Ranking minibinder variants against a Flavobacteriaceae lipocalin

The target is a lipocalin from Flavobacteriaceae: MIKKLVFIPLACILLFSFKSSNDVSSERILKDFWLLNKVSYVEPDMYERITLFNDVTNFCFEQSLWRFSPSNNTGSYAINDLYCSYGKRDISFDVSKSSKKNGLYDVILKHQNENGETDKFKIKITEITDKSMQWNYTTWVNKKPYTIKMSFLKK

The starting minibinder is: MSERVRRGLESALEVLREAHAEAPPGERDRVLTAAARSQIEKLAAENYTKEEVVALLREFEDVQENSPSAVDQTVGRHLAQAARRFLADNQ

Structure prediction before any mutation:
């Protein structure tokens, strides 16, 4: 009976679609526009101003608009905060699957400074869905580590 | 949640809801930024402790993330931002 055969293929298609979503290449997970909605510390009760990515302070990054183009691994972020240096910064990035269990992907975020040198920042993507993602970034200031949590919403 | 934190939360939300409603659409971010800073400064002048401001921050973040009202989500965001900046400045 055709209806019984159709049910079996549909169930296989649904399982295959789920498997296909899990097999998406790591270089394609960063794409399109994302709003950086919240910048916080992983450790509680930590509120310091620290410079991120050799640019502006952590507070300046809240509500920044990020764009990723995976076809050529380029993108940008735009600082929109009223009290900060406004504007777009060009970036590039590399994404790979994380070998450690507490991260999903590793990202090398890159931009050129005024001297033409490439600054590189290692970031862990710890969560990603079709609507949200989260980055963890650790930096050291005066021999003290600061782990920043960046929470994005898909636009 | 303490009674002071609850009163601070309700007062701050009310003030920013009114500012949101009265602000011209092109001026809303500027008006809410100033109103939120003023509300946090008012709470500090009323001797809210650092711990109480941290509790308020958590409540503002909850409003931002979980309120069914788009207005309250925006108001909560501005208040949370102001509270974080206040805490950074008063380490």
């Amino acid at each position: 009976m055709i209806k019984k055969l159709v049910f079996i293929p549909l169930a296989c298609i649904l399982l295959f679609s789920f498997k296909s979503s899990n097999d998406v290449s790591s270089e394609r997970i960063l794409k399109d526009f994302w709003l950086l909605n919240k910048v916080s510390y992983v450790e509680p009760d930590m509120y310091e101003r620290i410079t991120l990515f050799n640019d502006v302070t952590n507070f300046c990054f809240e509500q920044s608009l990020w764009r990723f183009s995976p076809s050529n691994n380029t993108g940008s972020y735009a600082i929109n905060d009223l009290y900060c240096s406004y504007g777009k910064r060009d970036i590039s990035f590399d994404v790979s699957k994380s070998s450690k269990k507490n991260g999903l992907y590793d990202v090398i975020l890159k931009h050129q400074n005024e001297n033409g040198e490439t600054d590189k920042f290692k970031i862990k993507i710890t969560e990603i869905t079709d609507k949200s993602m989260q980055w963890n970034y650790t930096t050291w200031v005066n021999k003290k580590p600061y782990t920043i949590k960046m929470s994005f919403l898909k636009k | 949640m303490s009674e002071r934190v609850r009163r601070g939360l309700e007062s701050a939300l009310e003030v920013l809801r009114e500012a949101h409603a009265e602000a011209p659409p092109g001026e809303r971010d500027r008006v809410l930024t100033a109103a939120a800073r003023s509300q946090i400064e008012k709470l500090a002048a009323e001797n809210y402790t650092k711990e109480e401001v941290v509790a308020l921050l958590r409540e503002f973040e909850d409003v931002q993330e979980n309120s069914p009202s788009a207005v309250d989500q925006t108001v909560g965001r501005h208040l949370a931002q102001a509270a974080r900046r206040f805490l950074a400045d008063n380490q």

All structures and binding changes here are computed, not measured in the lab.

Round 1. Binder Gln64, in helix 3, only grazes target Asn37. Can you predict which way Gln64→Arg shifts affinity? Prediction: Upward; affinity likely rises. Arg64 hydrogen-bonds to the backbone of target Asn37 and forms a salt bridge with target Glu62, so its length and positive charge probably both help. Binder Arg85 and Ala88 lose contact with target Phe59 and meet target Tyr83 and Arg49, respectively. This variant becomes the incumbent, the best design so far and the basis for further replacements.

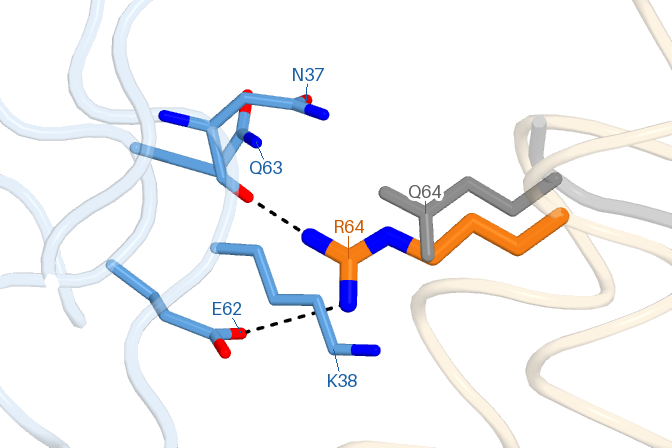
Gln64→Arg, with the old side chain gray, the new one orange, and target Asn37, Lys38, Glu62 and Gln63 blue. Here and below, any dashes link polar atoms that lie close in one sampled model; some don't hold up in repeat predictions, and the text doesn't count them.

Round 2. Binder Arg84, in helix 4, lies against target Phe59 and pairs with target Glu62. Is Arg84→Lys deleterious to binding? Prediction: No; it is modelled as advantageous. Lys84 keeps those contacts and hydrogen-bonds to the backbone of target Val39, while binder Arg85 and Ala88 return to target Phe59. The slimmer cation may let the helix settle more snugly. Lys84 is carried forward.

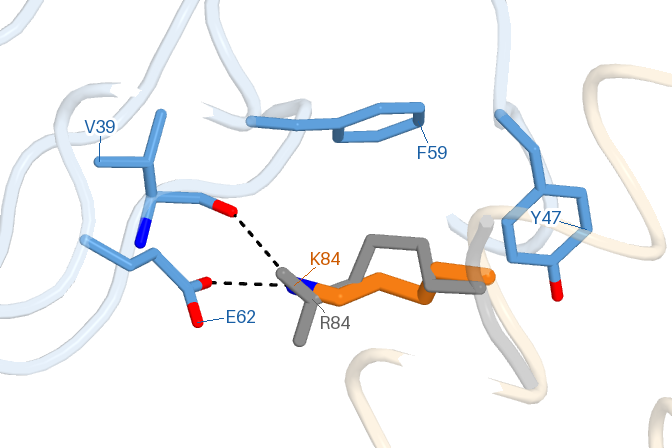
Arg84→Lys beside target Val39, Tyr47, Phe59 and Glu62.

Round 3. Binder Ala88, in helix 4, rests on target Phe59. In what direction, if any, would Ala88→Met move binding? Prediction: Sharply downward. The variant cannot be placed reliably on the target, which suggests that a space suited to a methyl group cannot hold methionine. Ala88 stays.

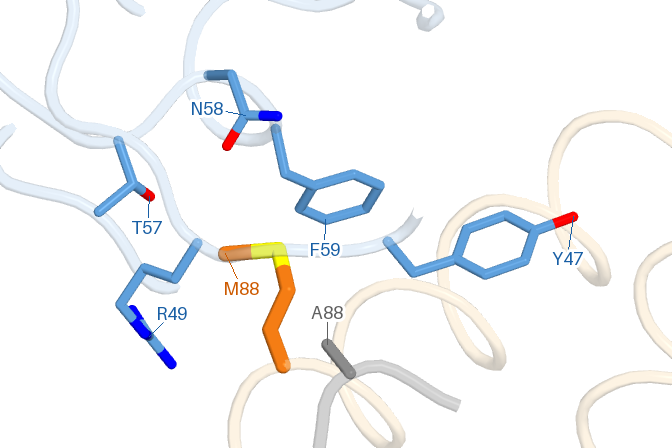
Ala88→Met among target Tyr47, Arg49, Thr57, Asn58 and Phe59.

Round 4. Binder Arg64 engages the target's Asn37 backbone, Lys38 and Glu62. Arg64→Thr: keep or toss, binding-wise? Prediction: Toss; computed binding worsens. Thr64 makes no lasting contact with the target, probably because it is too short to span the gap and has no charge to attract the glutamate.

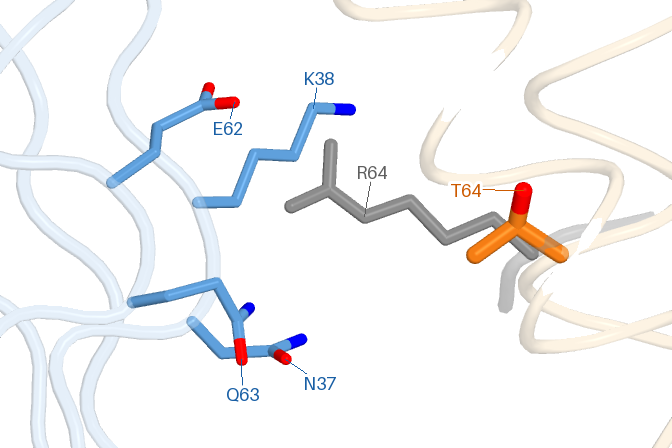
Arg64→Thr near target Asn37, Lys38, Glu62 and Gln63.

Round 5. Binder Arg37, in helix 2, just brushes target Tyr83. Might the Arg37→Lys variant bind more poorly? Prediction: No; binding should be similar. Lys37 brushes the same ring, and binder Thr33 and Arg85 gain contacts with target Leu82 and Tyr83, respectively. Exchanging cations at so marginal a contact seems to matter little. The incumbent keeps Arg37.

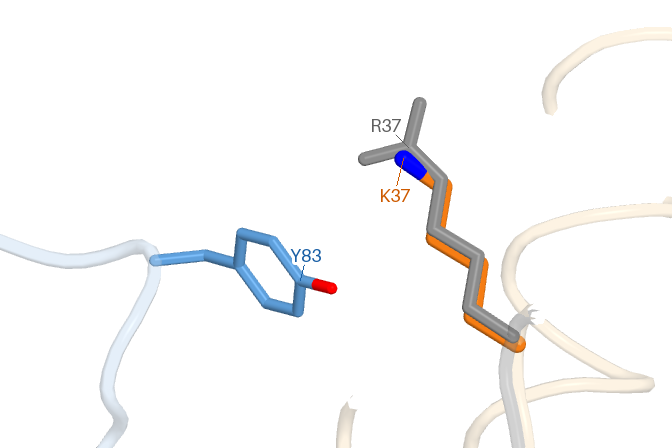
Arg37→Lys next to target Tyr83.

Round 6. Binder Val54, in helix 3, sits against target Tyr47. Which way do you predict Val54→Ile shifts affinity? Prediction: Neither direction; affinity is likely unchanged. Ile54 meets the same tyrosine, and its extra carbon apparently neither crowds the ring nor adds useful packing. Val54 remains.

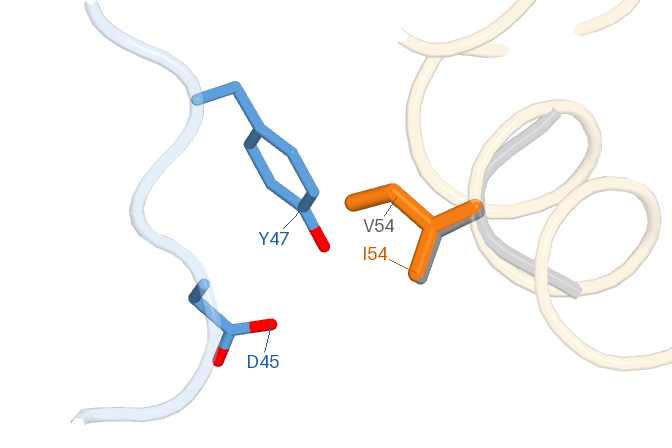
Val54→Ile with target Asp45 and Tyr47.

Round 7. Binder Glu61, in helix 3, forms a salt bridge with target Lys38. Is Glu61→Gln deleterious to binding? Prediction: Yes, it is expected to be deleterious. Gln61 hardly meets the lysine, and binder Lys84 loses its hydrogen bond to target Val39. Glutamine is about the size of glutamate, so the missing charge is the likely cause. Glu61 is retained.

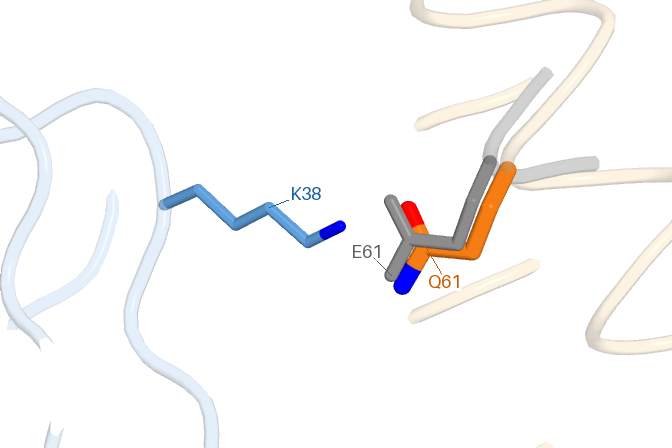
Glu61→Gln beside target Lys38.

Round 8. Binder Arg30, in helix 2, leans on target Leu82. Binder Arg85, in helix 4, touches target Phe59 and pairs with target Asp81, but lies near the like charge of target Arg49. In what direction, if any, would Arg30→Phe with Arg85→Trp move binding? Prediction: Downward. Phe30 still meets target Leu82, while Trp85 spreads over target Arg49, Phe59, Cys60 and Cys84. The lost salt bridge may outweigh the new packing, though the effects of the two replacements cannot be separated. Neither is kept.

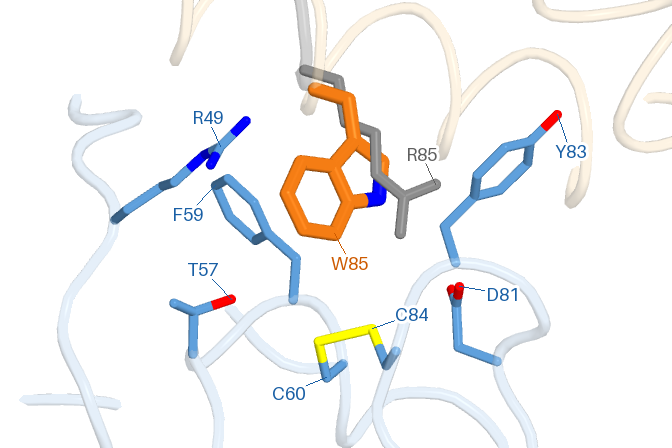
Arg85→Trp among target residues including Arg49, Phe59, Cys60, Asp81 and Cys84.

Round 9. Binder Glu61 pairs with target Lys38, and binder Leu87, in helix 4, presses against target Tyr47. Glu61→Leu with Leu87→Val: keep or toss? Prediction: Toss; modelled binding worsens greatly. No dependable bound arrangement emerges. Leucine cannot form the salt bridge and valine may fall short of the tyrosine, so either or both could be responsible.

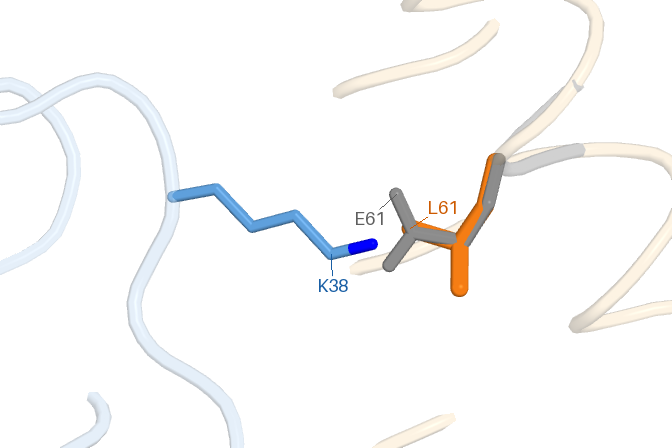
Glu61→Leu near target Lys38, with the variant laid onto the earlier design's pose.

Round 10. Binder Leu57, in helix 3, also lies against target Tyr47. Might the Leu57→Val variant bind more poorly? Prediction: No; it should bind better. Val57 keeps the contact, and binder Val54 reaches target Asp45. Binder Lys84 gives up its hydrogen bond to target Val39 and now touches target Tyr47. The smaller side chain may allow its neighbours closer to this target loop. Val57 joins the incumbent.

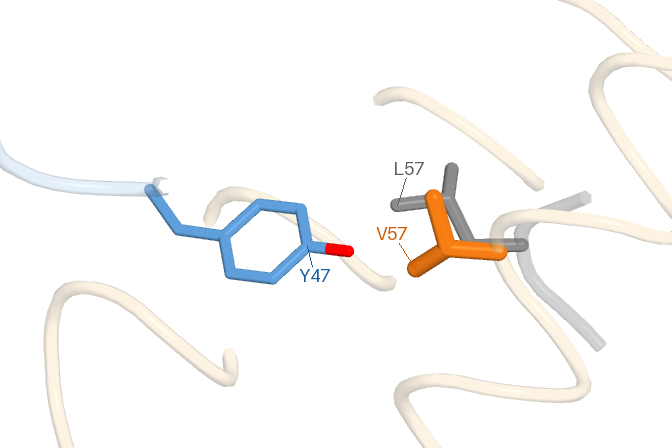
Leu57→Val beside target Tyr47.

Round 11. Binder Glu61 still holds its salt bridge to target Lys38. Can you predict which way Glu61→Tyr shifts affinity? Prediction: Downward; affinity likely drops steeply. The binder's placement becomes uncertain. As with glutamine the charge is gone, and the bulky ring may add crowding. The incumbent stands.

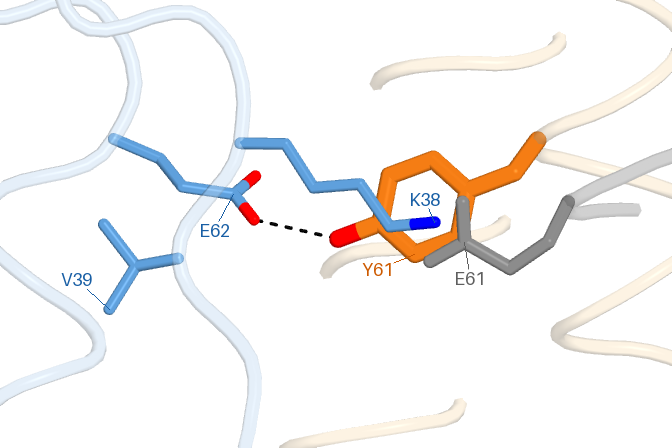
Glu61→Tyr with target Lys38, Val39 and Glu62.

Round 12. Binder Val57 rests on target Tyr47. Is Val57→Arg deleterious to binding? Prediction: Yes, it is expected to be severely so. There is no trustworthy complex to inspect, but a long, charged side chain plausibly fits badly where valine is favored even over leucine. Val57 stays.

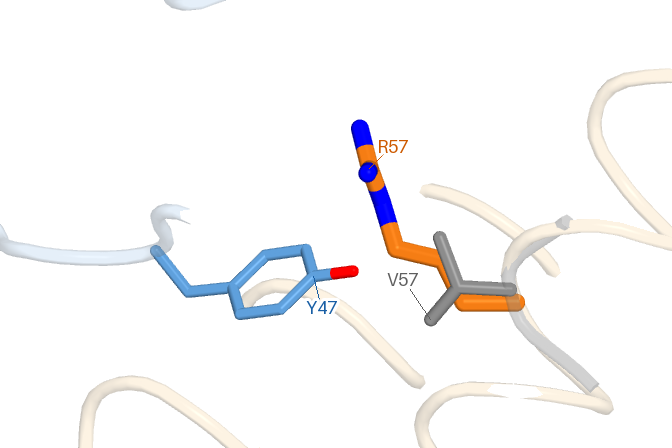
Val57→Arg near target Tyr47, with the variant laid onto the earlier design's pose.

Round 13. In binder helix 4, Gln81 hydrogen-bonds to the backbone of target Phe59, and Ala88 nestles against that same residue. In what direction, if any, would Gln81→Leu with Ala88→Gly move binding? Prediction: Downward. Leu81 only skims target Phe59, Glu62 and Asp81, Gly88 grazes target Tyr47, and binder Arg85 slips off target Phe59. Leucine's side chain cannot hydrogen-bond and glycine lacks alanine's methyl group, so each may loosen the hold on the phenylalanine. Both are discarded.

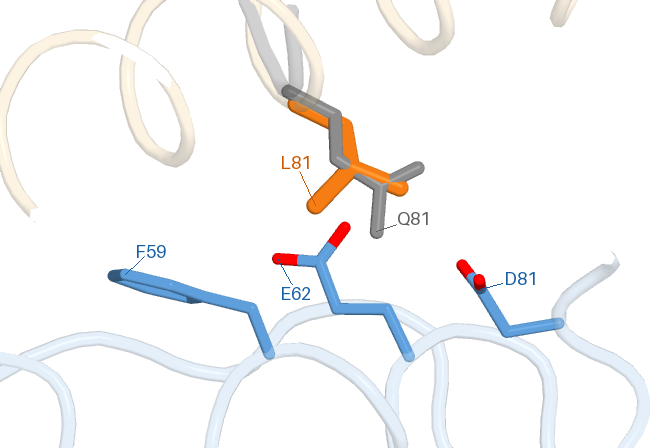
Gln81→Leu among target Phe59, Glu62 and Asp81.

Round 14. Binder Arg64 bonds to the backbone of target Asn37, lies along target Lys38 and pairs with target Glu62. Arg64→Glu: keep or toss, binding-wise? Prediction: Toss; binding is computed to worsen. Glu64 retains only a faint contact with target Asn37. The reversed charge removes the salt bridge and is probably repelled by target Glu62.

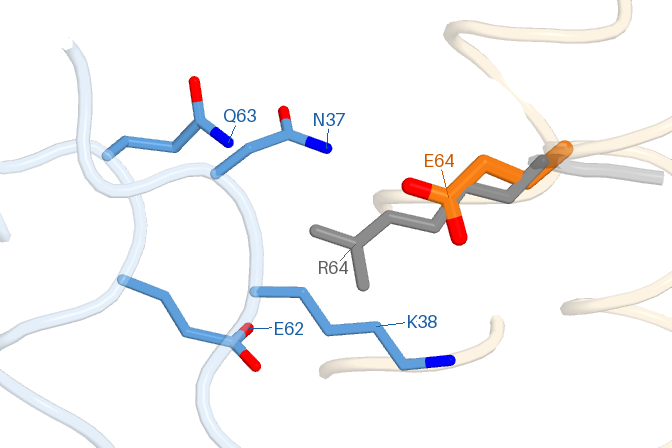
Arg64→Glu near target Asn37, Lys38, Glu62 and Gln63.

Round 15. Binder Ala34, in helix 2, and Lys50, in helix 3, have no consistent contact with the target. Might a variant with Ala34→Ile and Lys50→Arg bind more poorly? Prediction: No; better binding is expected. Ile34 reaches target Leu82 and Arg50 brushes target Tyr47, while binder Val54 and Val57 lose their contacts with target Asp45 and Tyr47, respectively. The new hydrophobic packing is a plausible reason, but neither replacement is tested alone. Both enter the incumbent.

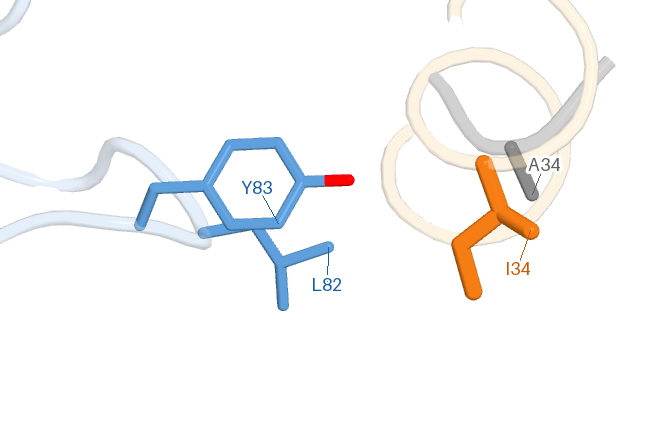
Ala34→Ile beside target Leu82 and Tyr83.

Round 16. Binder Glu65, in helix 3, forms a salt bridge with target Lys38, and binder Ala88 sits on target Phe59. Which way do you predict Glu65→Asp with Ala88→Gly shifts affinity? Prediction: Downward; affinity likely drops a long way. Asp65 merely grazes target Asn37, and Gly88 skims target Tyr47 and Arg49. Binder Arg30 and Ile34 come away from target Leu82, as does binder Arg85 from target Phe59. Shortening both residues seems to unsettle much of the interface, though each one's share is unknown. Neither is carried forward.

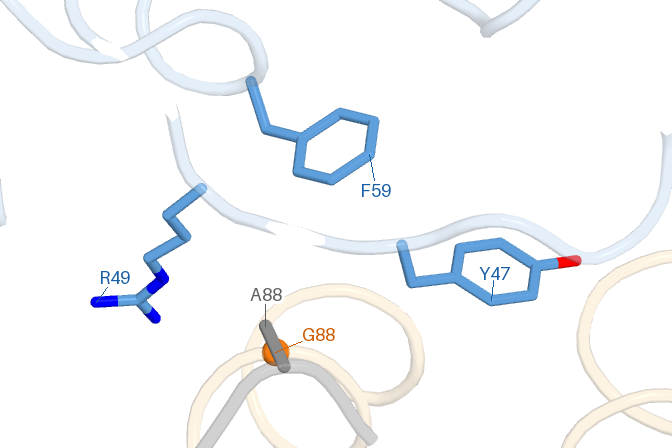
Ala88→Gly with target Tyr47, Arg49 and Phe59.

Round 17. Binder Leu87 lies against target Tyr47. Is Leu87→His deleterious to binding? Prediction: Yes, it is modelled as strongly deleterious. His87 still meets the tyrosine. Binder Lys84 leaves target Phe59, while binder Val54 and Val57 regain target Asp45 and Tyr47. These contacts do not explain so large a drop, though a polar ring may be a poor substitute for a hydrophobic side chain here. Leu87 stays.

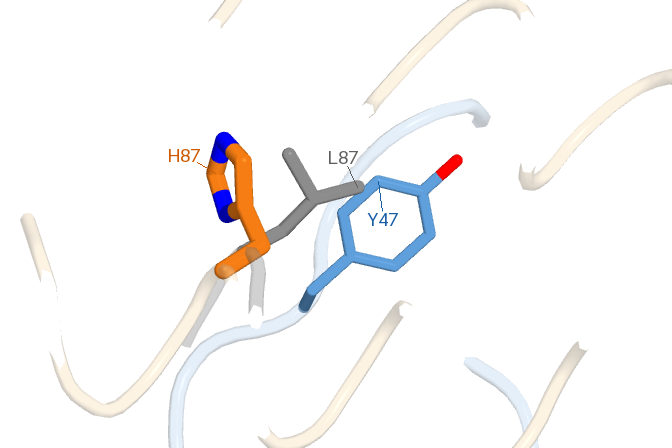
Leu87→His next to target Tyr47.

The best design overall is the incumbent from round 15, which carries Ala34→Ile, Lys50→Arg, Leu57→Val, Gln64→Arg and Arg84→Lys and is predicted to bind far better than the start.

Its sequence is: MSERVRRGLESALEVLREAHAEAPPGERDRVLTIAARSQIEKLAAENYTREEVVALVREFEDVRENSPSAVDQTVGRHLAQAAKRFLADNQ

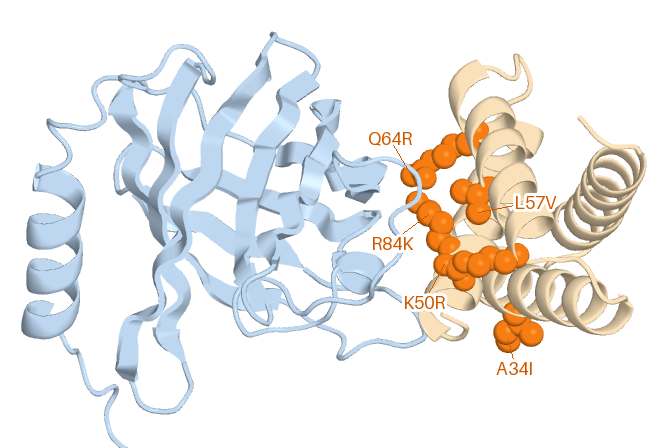
The whole final complex, with the target pale blue, the binder pale orange and the side chains that differ from the start as orange spheres.

What does this target want from a binder? The predictions favor matched charges with enough reach: binder Glu61 and Glu65 for target Lys38, and binder Arg64 and Lys84 for target Glu62. Single replacements support the choices at 61, 64 and 84. In the final model, binder Arg58, Arg85 and Asp89 also pair with target Asp45, Asp81 and Arg49, respectively.

They also favor closely fitted packing. Target Phe59 is met by the binder's small Ala88, by Lys84 and Arg85, and at its backbone by Gln81. Target Tyr47 suits hydrophobic binder residues, with leucine at 87, valine or isoleucine at 54 and a compact valine nearby at 57. Target Leu82 is covered by binder Arg30, Thr33 and Ile34, the last favored in company with Arg50.

On the binder, the predictions argue against removing the negative charge at 61, a short or acidic residue at 64, arginine at 57, histidine at 87 and bulk at 88. Aspartate at 65, leucine at 81, tryptophan at 85 and glycine at 88 also look unfavorable, though that evidence comes only from paired replacements.